# Fitting a nanobody to PhnF

The starting design is a nanobody set against the GntR-type helix-turn-helix domain of PhnF, a probable transcriptional regulator from Escherichia coli.

Target sequence: PTRYQEIAAKLEQELRQHYRCGDYLPAEQQLAARFEVNRHTLRRAIDQLVEKGWVQRRQGVGVLVLMR

Starting nanobody: EVQLVESGGGVVQPGRSLRLSCAASGFTISDYYMHWVRQAPGKGLEWIGNILTSGLPLYNPSLKSLVTISRDDSTNTLYLQMNSLRAEDTAIYYCARQHDRGGDGDDDGFNFASWGKGTLVTVSS

Structure prediction before any mutation:
């Protein structure tokens, strides 16, 4: 799998186990640093999670965790 | 009133270890994602890591081998253990509470809901 697909899978597992609906993810800069990727690659991973309904982007606010 | 008070800083010799504490009041620490951040003299903020409400710590990989984040829910206290300290680890160390709603995390990543005042760690030979 591509790097962004690996990141999305890891985050999906963490969303099931460690995040709560209504919370925000850490900032994209922090996630990108954690996974050692550029912002573009991280955004692609988050976009996949948005498509699957795990999260929603809130412009100017962050990435909101949804109930799946 | 939300308060975060860091302690445990000071002057230490290179190669030594130090544990920082962050005492929280006005909220239950296990209900929020908590972060450690540092700022070296003349430098920008550097994210160290966080701990999720579940207790899972996540780290900046550049620091992962040097730090451990933990939380004691019974004392409402966040900890940062630092090992093998070097001169470049000299910084003010802050704990911070992530927003639970309506936070703004899309600019530089350091727009947290609440910050402590920081505790200075000086690593000097």
């Amino acid at each position: 799998p591509t790097r962004y697909q690996e990141i999305a899978a890891k985050l999906e597992q963490e969303l099931r186990q460690h995040y709560r609906c209504g919370d925000y993810l850490p900032a994209e800069q922090q996630l990108a640093a954690r996974f050692e990727v550029n912002r573009h690659t991280l955004r692609r991973a988050i976009d996949q999670l948005v498509e699957k309904g795990w999260v929603q982007r809130r412009q100017g606010v962050g990435v909101l965790v949804l109930m799946r | 009133e939300v308060q975060l008070v860091e302690s445990g800083g000071g002057v230490v010799q290179p190669g030594r270890s130090l544990r920082l504490s962050c005492a929280a009041s006005g909220f239950t620490i296990s209900d929020y994602y908590m972060h450690w951040v540092r700022q070296a003299p003349g430098k920008g903020l550097e994210w160290i890591g966080n701990i999720l409400t579940s207790g899972l710590p996540l780290y900046n990989p550049s620091l992962k081998s040097l730090v451990t984040i933990s939380r004691d829910d019974s004392t409402n206290t966040l900890y940062l253990q630092m090992n093998s300290l070097r001169a470049e680890d000299t910084a003010i160390y802050y704990c911070a509470r992530q927003h639970d709603r309506g936070g703004d995390g899309d600019d530089d990543g350091f727009n947290f809901a609440s910050w402590g005042k920081g505790t200075l760690v000086t690593v000097s030979s």

Numbering runs sequentially along each chain, not by an antibody scheme. The binder's CDR1 and CDR2 loops cover target H18, Y19, R20 and D23, while its W47, L58 and P61 rest against target Q30, R34 and E36. CDR3 hydrogen-bonds to target L25, Q29 and Q30. All structures and binding effects here come from computation, not experiment.

## 1. Positions 100 and 105

Q: What do D100→E and G105→E do in CDR3?

A: Predicted binding is slightly stronger, and both mutations are kept. Position 100 still only grazes target Y24. E105 forms salt bridges with target R43 and R57, and its backbone hydrogen-bonds to R39 and R43. An acid plausibly suits these arginines, though nearby target E28 may repel it.

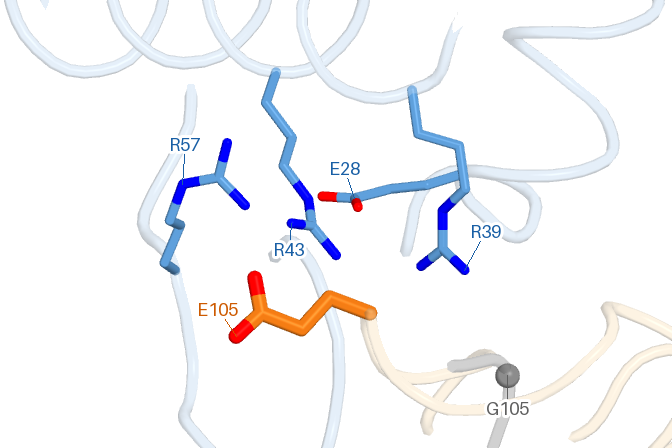
G105→E near target E28, R39, R43 and R57, with the old binder overlaid on the new pose (old side chain gray, new orange, target blue). Each close-up shows one of several predicted models, with close polar atoms joined by dashes; the text goes by what most predictions agree on, which may be fewer bonds.

## 2. Positions 58 and 107

Q: How do L58→F and D107→S fare?

A: Predicted binding is about unchanged, so neither is kept. The larger F58 reaches target E14 as well as R34, while S107 remains peripheral. Binder Y33 trades target D23 for Y24 and P26, so gains and losses may cancel.

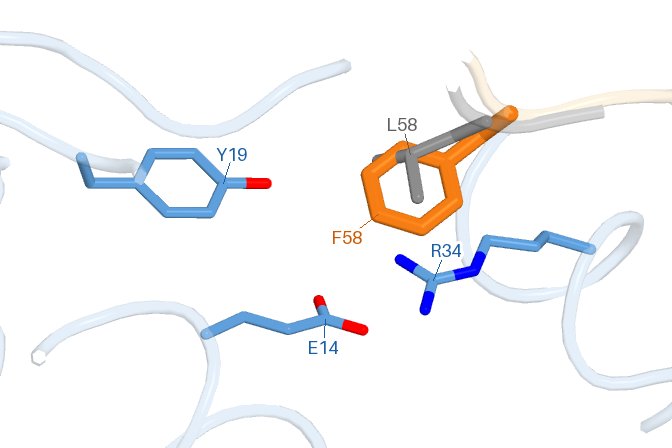
L58→F beside target E14, Y19 and R34.

## 3. Positions 101 and 102

Q: What follows from R101→V with G102→K?

A: The predicted effect is neutral, and the best design so far stands. V101 removes a positive charge near target R58 and lies against Y24 and V61. The K102 backbone pairs with target V61 and G62, without evident benefit.

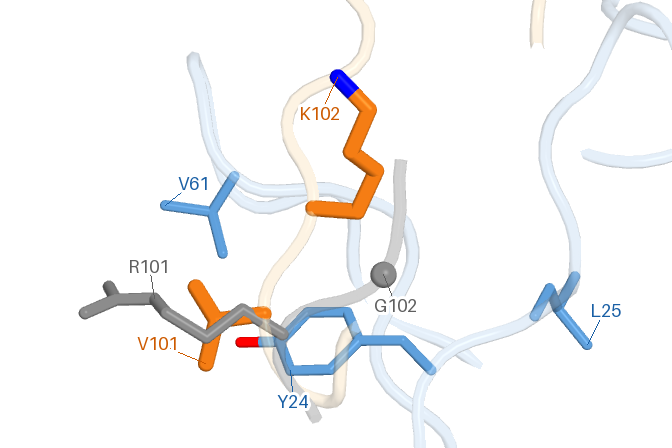
R101→V and G102→K with target Y24, L25 and V61.

## 4. Positions 100 and 101

Q: What about two hydrophobic residues, E100→W and R101→L?

A: The variant underperforms badly in silico and is dropped. Previously E100 grazed target Y24 and R101 leaned on target V61. Neither replacement can be placed reliably, so contacts cannot explain the loss.

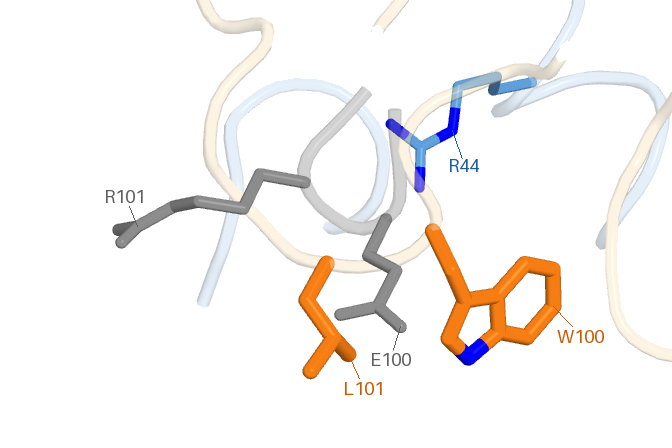
E100→W and R101→L with target R44, the old binder overlaid on the new pose.

## 5. Positions 50 and 105

Q: Do N50→W and E105→T shift the balance?

A: Predicted binding stays level, and neither is retained. N50 hardly reached target P26, whereas W50 nestles against P26, Q30 and L31. Uncharged T105 gives up the salt bridges, possibly offsetting that packing.

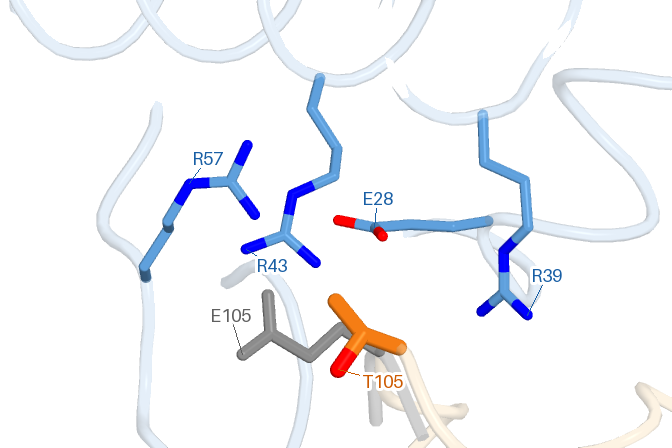
E105→T among target E28, R39, R43 and R57.

## 6. Positions 58 and 105

Q: What happens with L58→Y and E105→D?

A: The variant roughly ties in silico and is set aside. Y58 adds packing and a hydrogen bond with target E14. The shorter D105 keeps the salt bridge to target R43 but loses R57, perhaps an even trade.

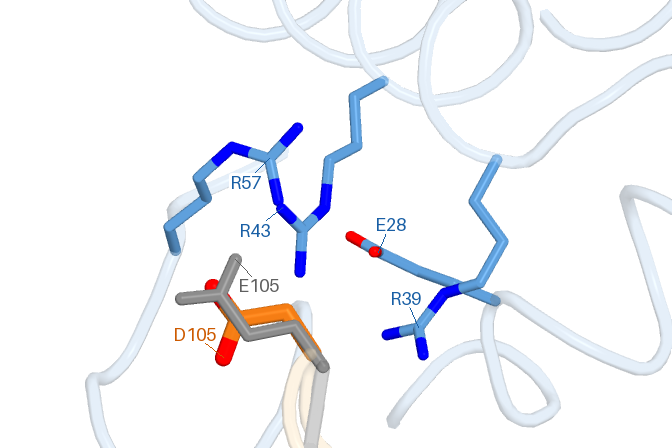
E105→D among target E28, R39, R43 and R57.

## 7. Positions 33 and 56

Q: How does the design respond to Y33→F in CDR1 and L56→Y in CDR2?

A: The pair is predicted to improve binding and is carried forward. Lacking a hydroxyl, F33 loses the hydrogen bond to target D23 but packs against P26 as well as Y19 and D23. Y56 covers target H18, as leucine did, and binder H35 gains a hydrogen bond to target Q30. Both rings may fit this ring-rich patch better, but their contributions cannot be separated.

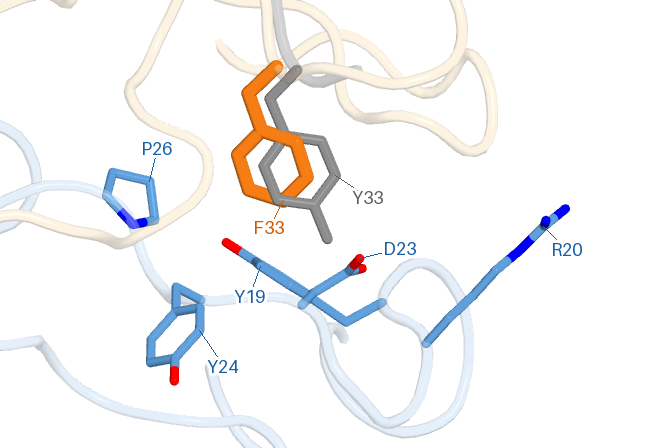
Y33→F with target Y19, R20, D23, Y24 and P26.

## 8. Positions 98 and 106

Q: What do Q98→Y and D106→Q bring?

A: Predicted binding is weaker, so both are discarded. Q98 hydrogen-bonded to the backbone of target Y24, while D106 only skimmed target R39. Tyrosine may disrupt that bond, but the new pose is too uncertain to tell.

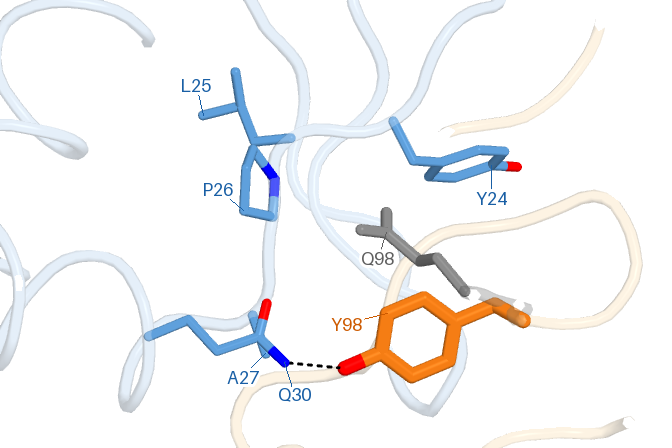
Q98→Y beside target Y24, L25, P26, A27 and Q30.

## 9. Positions 100 and 105

Q: How do E100→G and E105→Y compare?

A: The predicted effect is negative, and the variant is dropped. Position 100 stays marginal. E105, which by now bonds only through its backbone, gives way to a ring lying against target E28, R43 and R57. Losses elsewhere may outweigh this: binder F33, H35 and W47 lose their respective contacts with target P26, Q30 and R34.

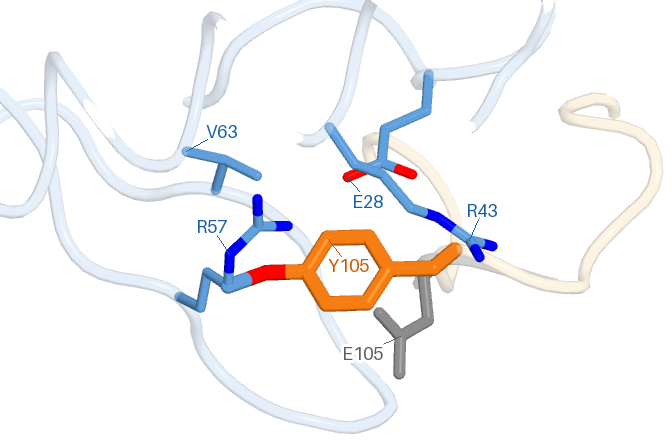
E105→Y with target E28, R43, R57 and V63.

## 10. Positions 56 and 105

Q: What is the effect of Y56→K with E105→G?

A: They are predicted to impair binding and are not kept. K56 still meets target H18, and G105 preserves the backbone bonds to target R39 and R43. The same F33, H35 and W47 contacts disappear, suggesting that the binder sits differently.

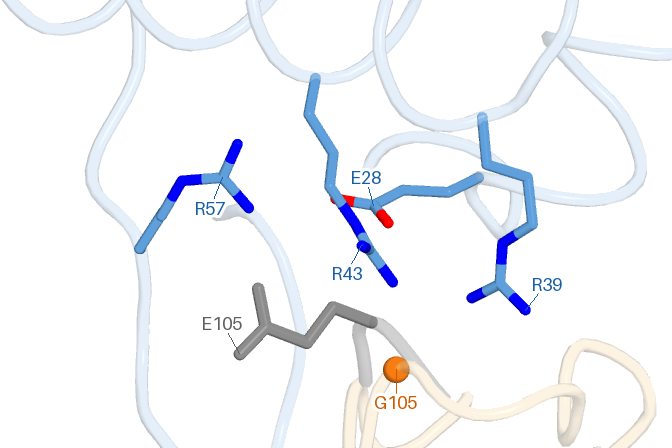
E105→G among target E28, R39, R43 and R57.

## 11. Positions 100 and 105

Q: And if E105→G comes with E100→S?

A: This variant also underperforms in silico and is discarded. S100 settles against target Y24, but G105 loses the backbone bond to target R43. Both variants that restore G105 fall behind, hinting that glutamate's charge or lower flexibility matters.

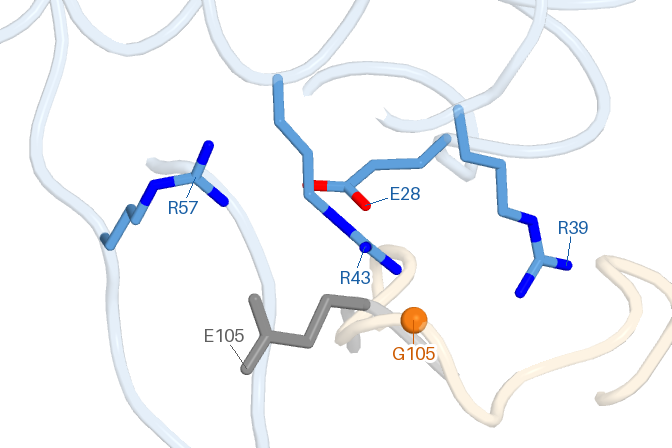
E105→G near target E28, R39, R43 and R57.

## 12. Positions 58 and 100

Q: What comes of combining L58→F and E100→G?

A: Predicted binding is far stronger, making this the best design so far. F58 spans target E14 and R34, where leucine met only R34. G100 merely brushes target Y24, V61 and G62, but may relax the loop. Each mutation appeared earlier without a gain, so the benefit seems to depend on the accompanying residues. Contacts alone do not explain its size.

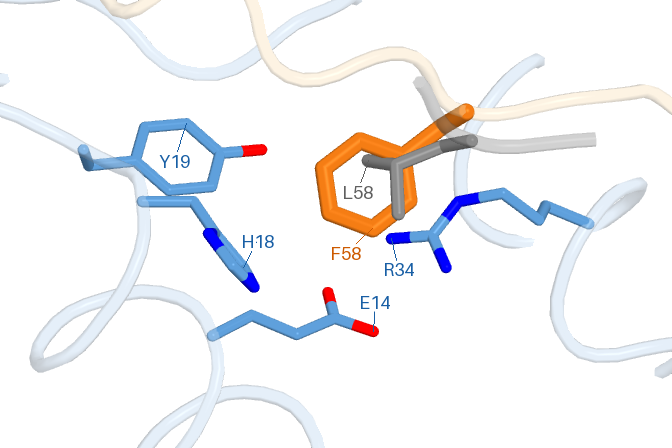
L58→F with target E14, H18, Y19 and R34.

## 13. Positions 52 and 102

Q: Where do L52→H and G102→I lead?

A: The predicted effect is strongly negative, and neither is adopted. H52 keeps target Y19 but swaps packing on H18 for a bond to its backbone. I102 pairs with the backbone of target V61, which glycine only grazed. A polar ring may suit position 52 poorly, or the branched isoleucine may strain CDR3.

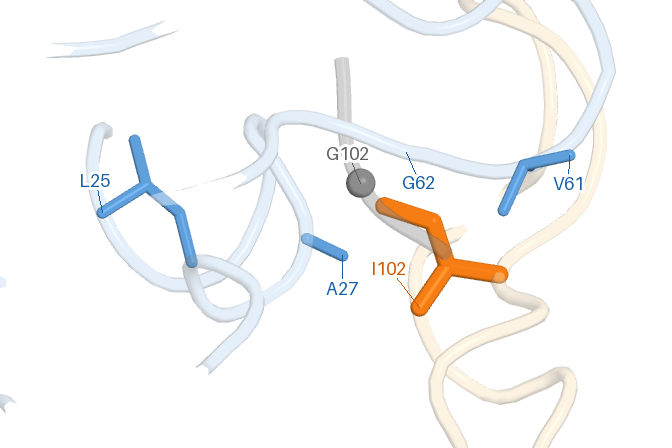
G102→I with target L25, A27, V61 and G62, the old binder overlaid on the new pose.

## 14. Positions 58 and 102

Q: How do F58→H and G102→R perform?

A: Predicted binding weakens, so both are dropped. H58 hydrogen-bonds to target E14 and R34 but no longer packs against E14, and R102 makes little contact. Nonpolar coverage may be worth more at 58 than bonds that compete with water.

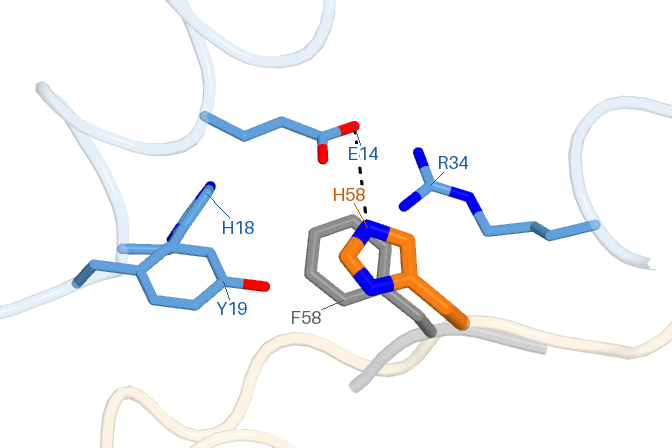
F58→H beside target E14, H18, Y19 and R34.

## 15. Positions 50 and 104

Q: What changes with N50→V and D104→W?

A: The variant underperforms in silico and is left behind. V50 loses a faint contact with target P26. W104 exchanges a backbone bond to target R39 for broad packing that includes P26, L31, L42 and V63. Fitting this bulk may cost binder H35 and W47 their contacts with target Q30 and R34, which both vanish.

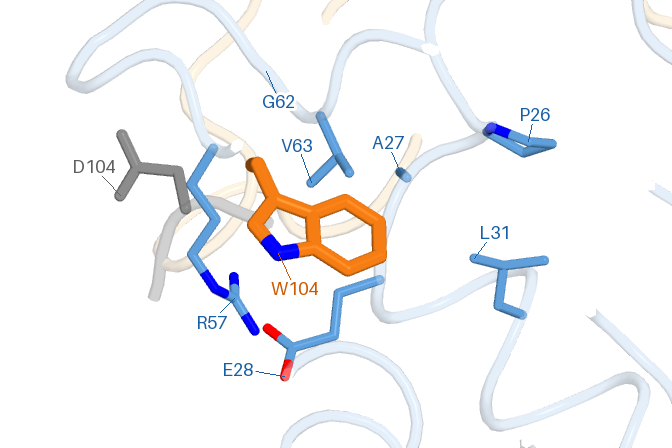
D104→W with target P26, A27, E28, L31, R57, G62 and V63.

## 16. Positions 56 and 103

Q: What about Y56→T together with G103→R?

A: Predicted binding is far weaker, and neither is kept. T56 touches and hydrogen-bonds to target H18, and R103 does likewise with target G60. However, G103 lay near target R39, R43 and R57, so a positive charge may be unwelcome. Losing the ring at 56 could also contribute.

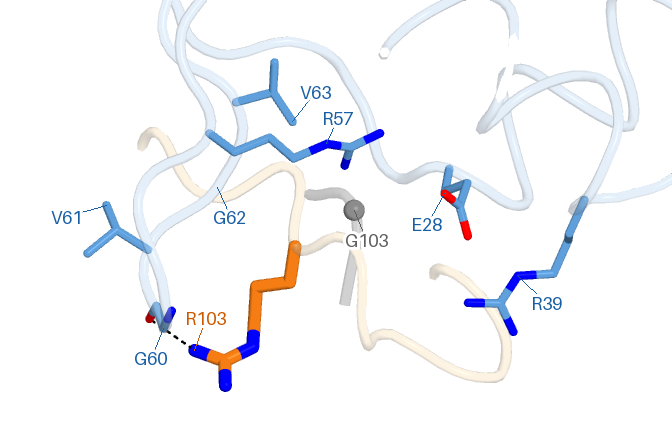
G103→R with target residues including E28, R39, R57 and G60.

## 17. Positions 103 and 107

Q: What results from G103→S and D107→R?

A: The pair is predicted to impair binding and is rejected. S103 only skims target V61. R107 has no stable partner, and binder positions 105 and 107 lose their backbone bonds to target R39, possibly through repulsion between the arginines.

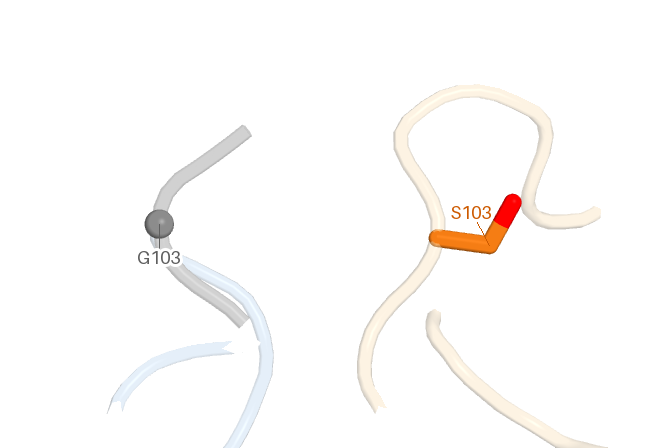
G103→S, the old binder overlaid on the new pose, with no target residue close enough to draw.

## What the predictions favor

The best design overall is variant 12, which far outperforms the start in silico and carries Y33→F, L56→Y, L58→F, D100→G and G105→E.

Final nanobody: EVQLVESGGGVVQPGRSLRLSCAASGFTISDYFMHWVRQAPGKGLEWIGNILTSGYPFYNPSLKSLVTISRDDSTNTLYLQMNSLRAEDTAIYYCARQHGRGGDEDDDGFNFASWGKGTLVTVSS

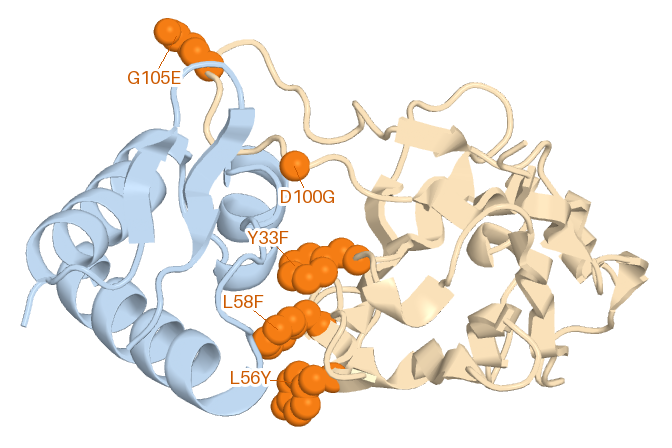
The final complex, with the target pale blue, the binder pale orange and side chains that differ from the start as orange spheres.

Because the mutations come in pairs, preferences at single positions are inferences. The predictions favor aromatic and nonpolar side chains in CDR1 and CDR2: F33 against target Y19, D23 and P26, L52 and Y56 around target H18, and F58 across target E14 and R34. Binder H35 and W47 hold target Q30, and many weaker variants lose the H35 bond.

In CDR3, they favor Q98 against the backbone of target Y24 and L25, glycines at 100, 102 and 103, and acidic residues at 104, 105 and 107, whose backbones gather around target R39. They discourage arginine at 103 or 107, histidine at 52 or 58, and bulky rings at 98, 100, 104 or 105, even where those rings add local contacts.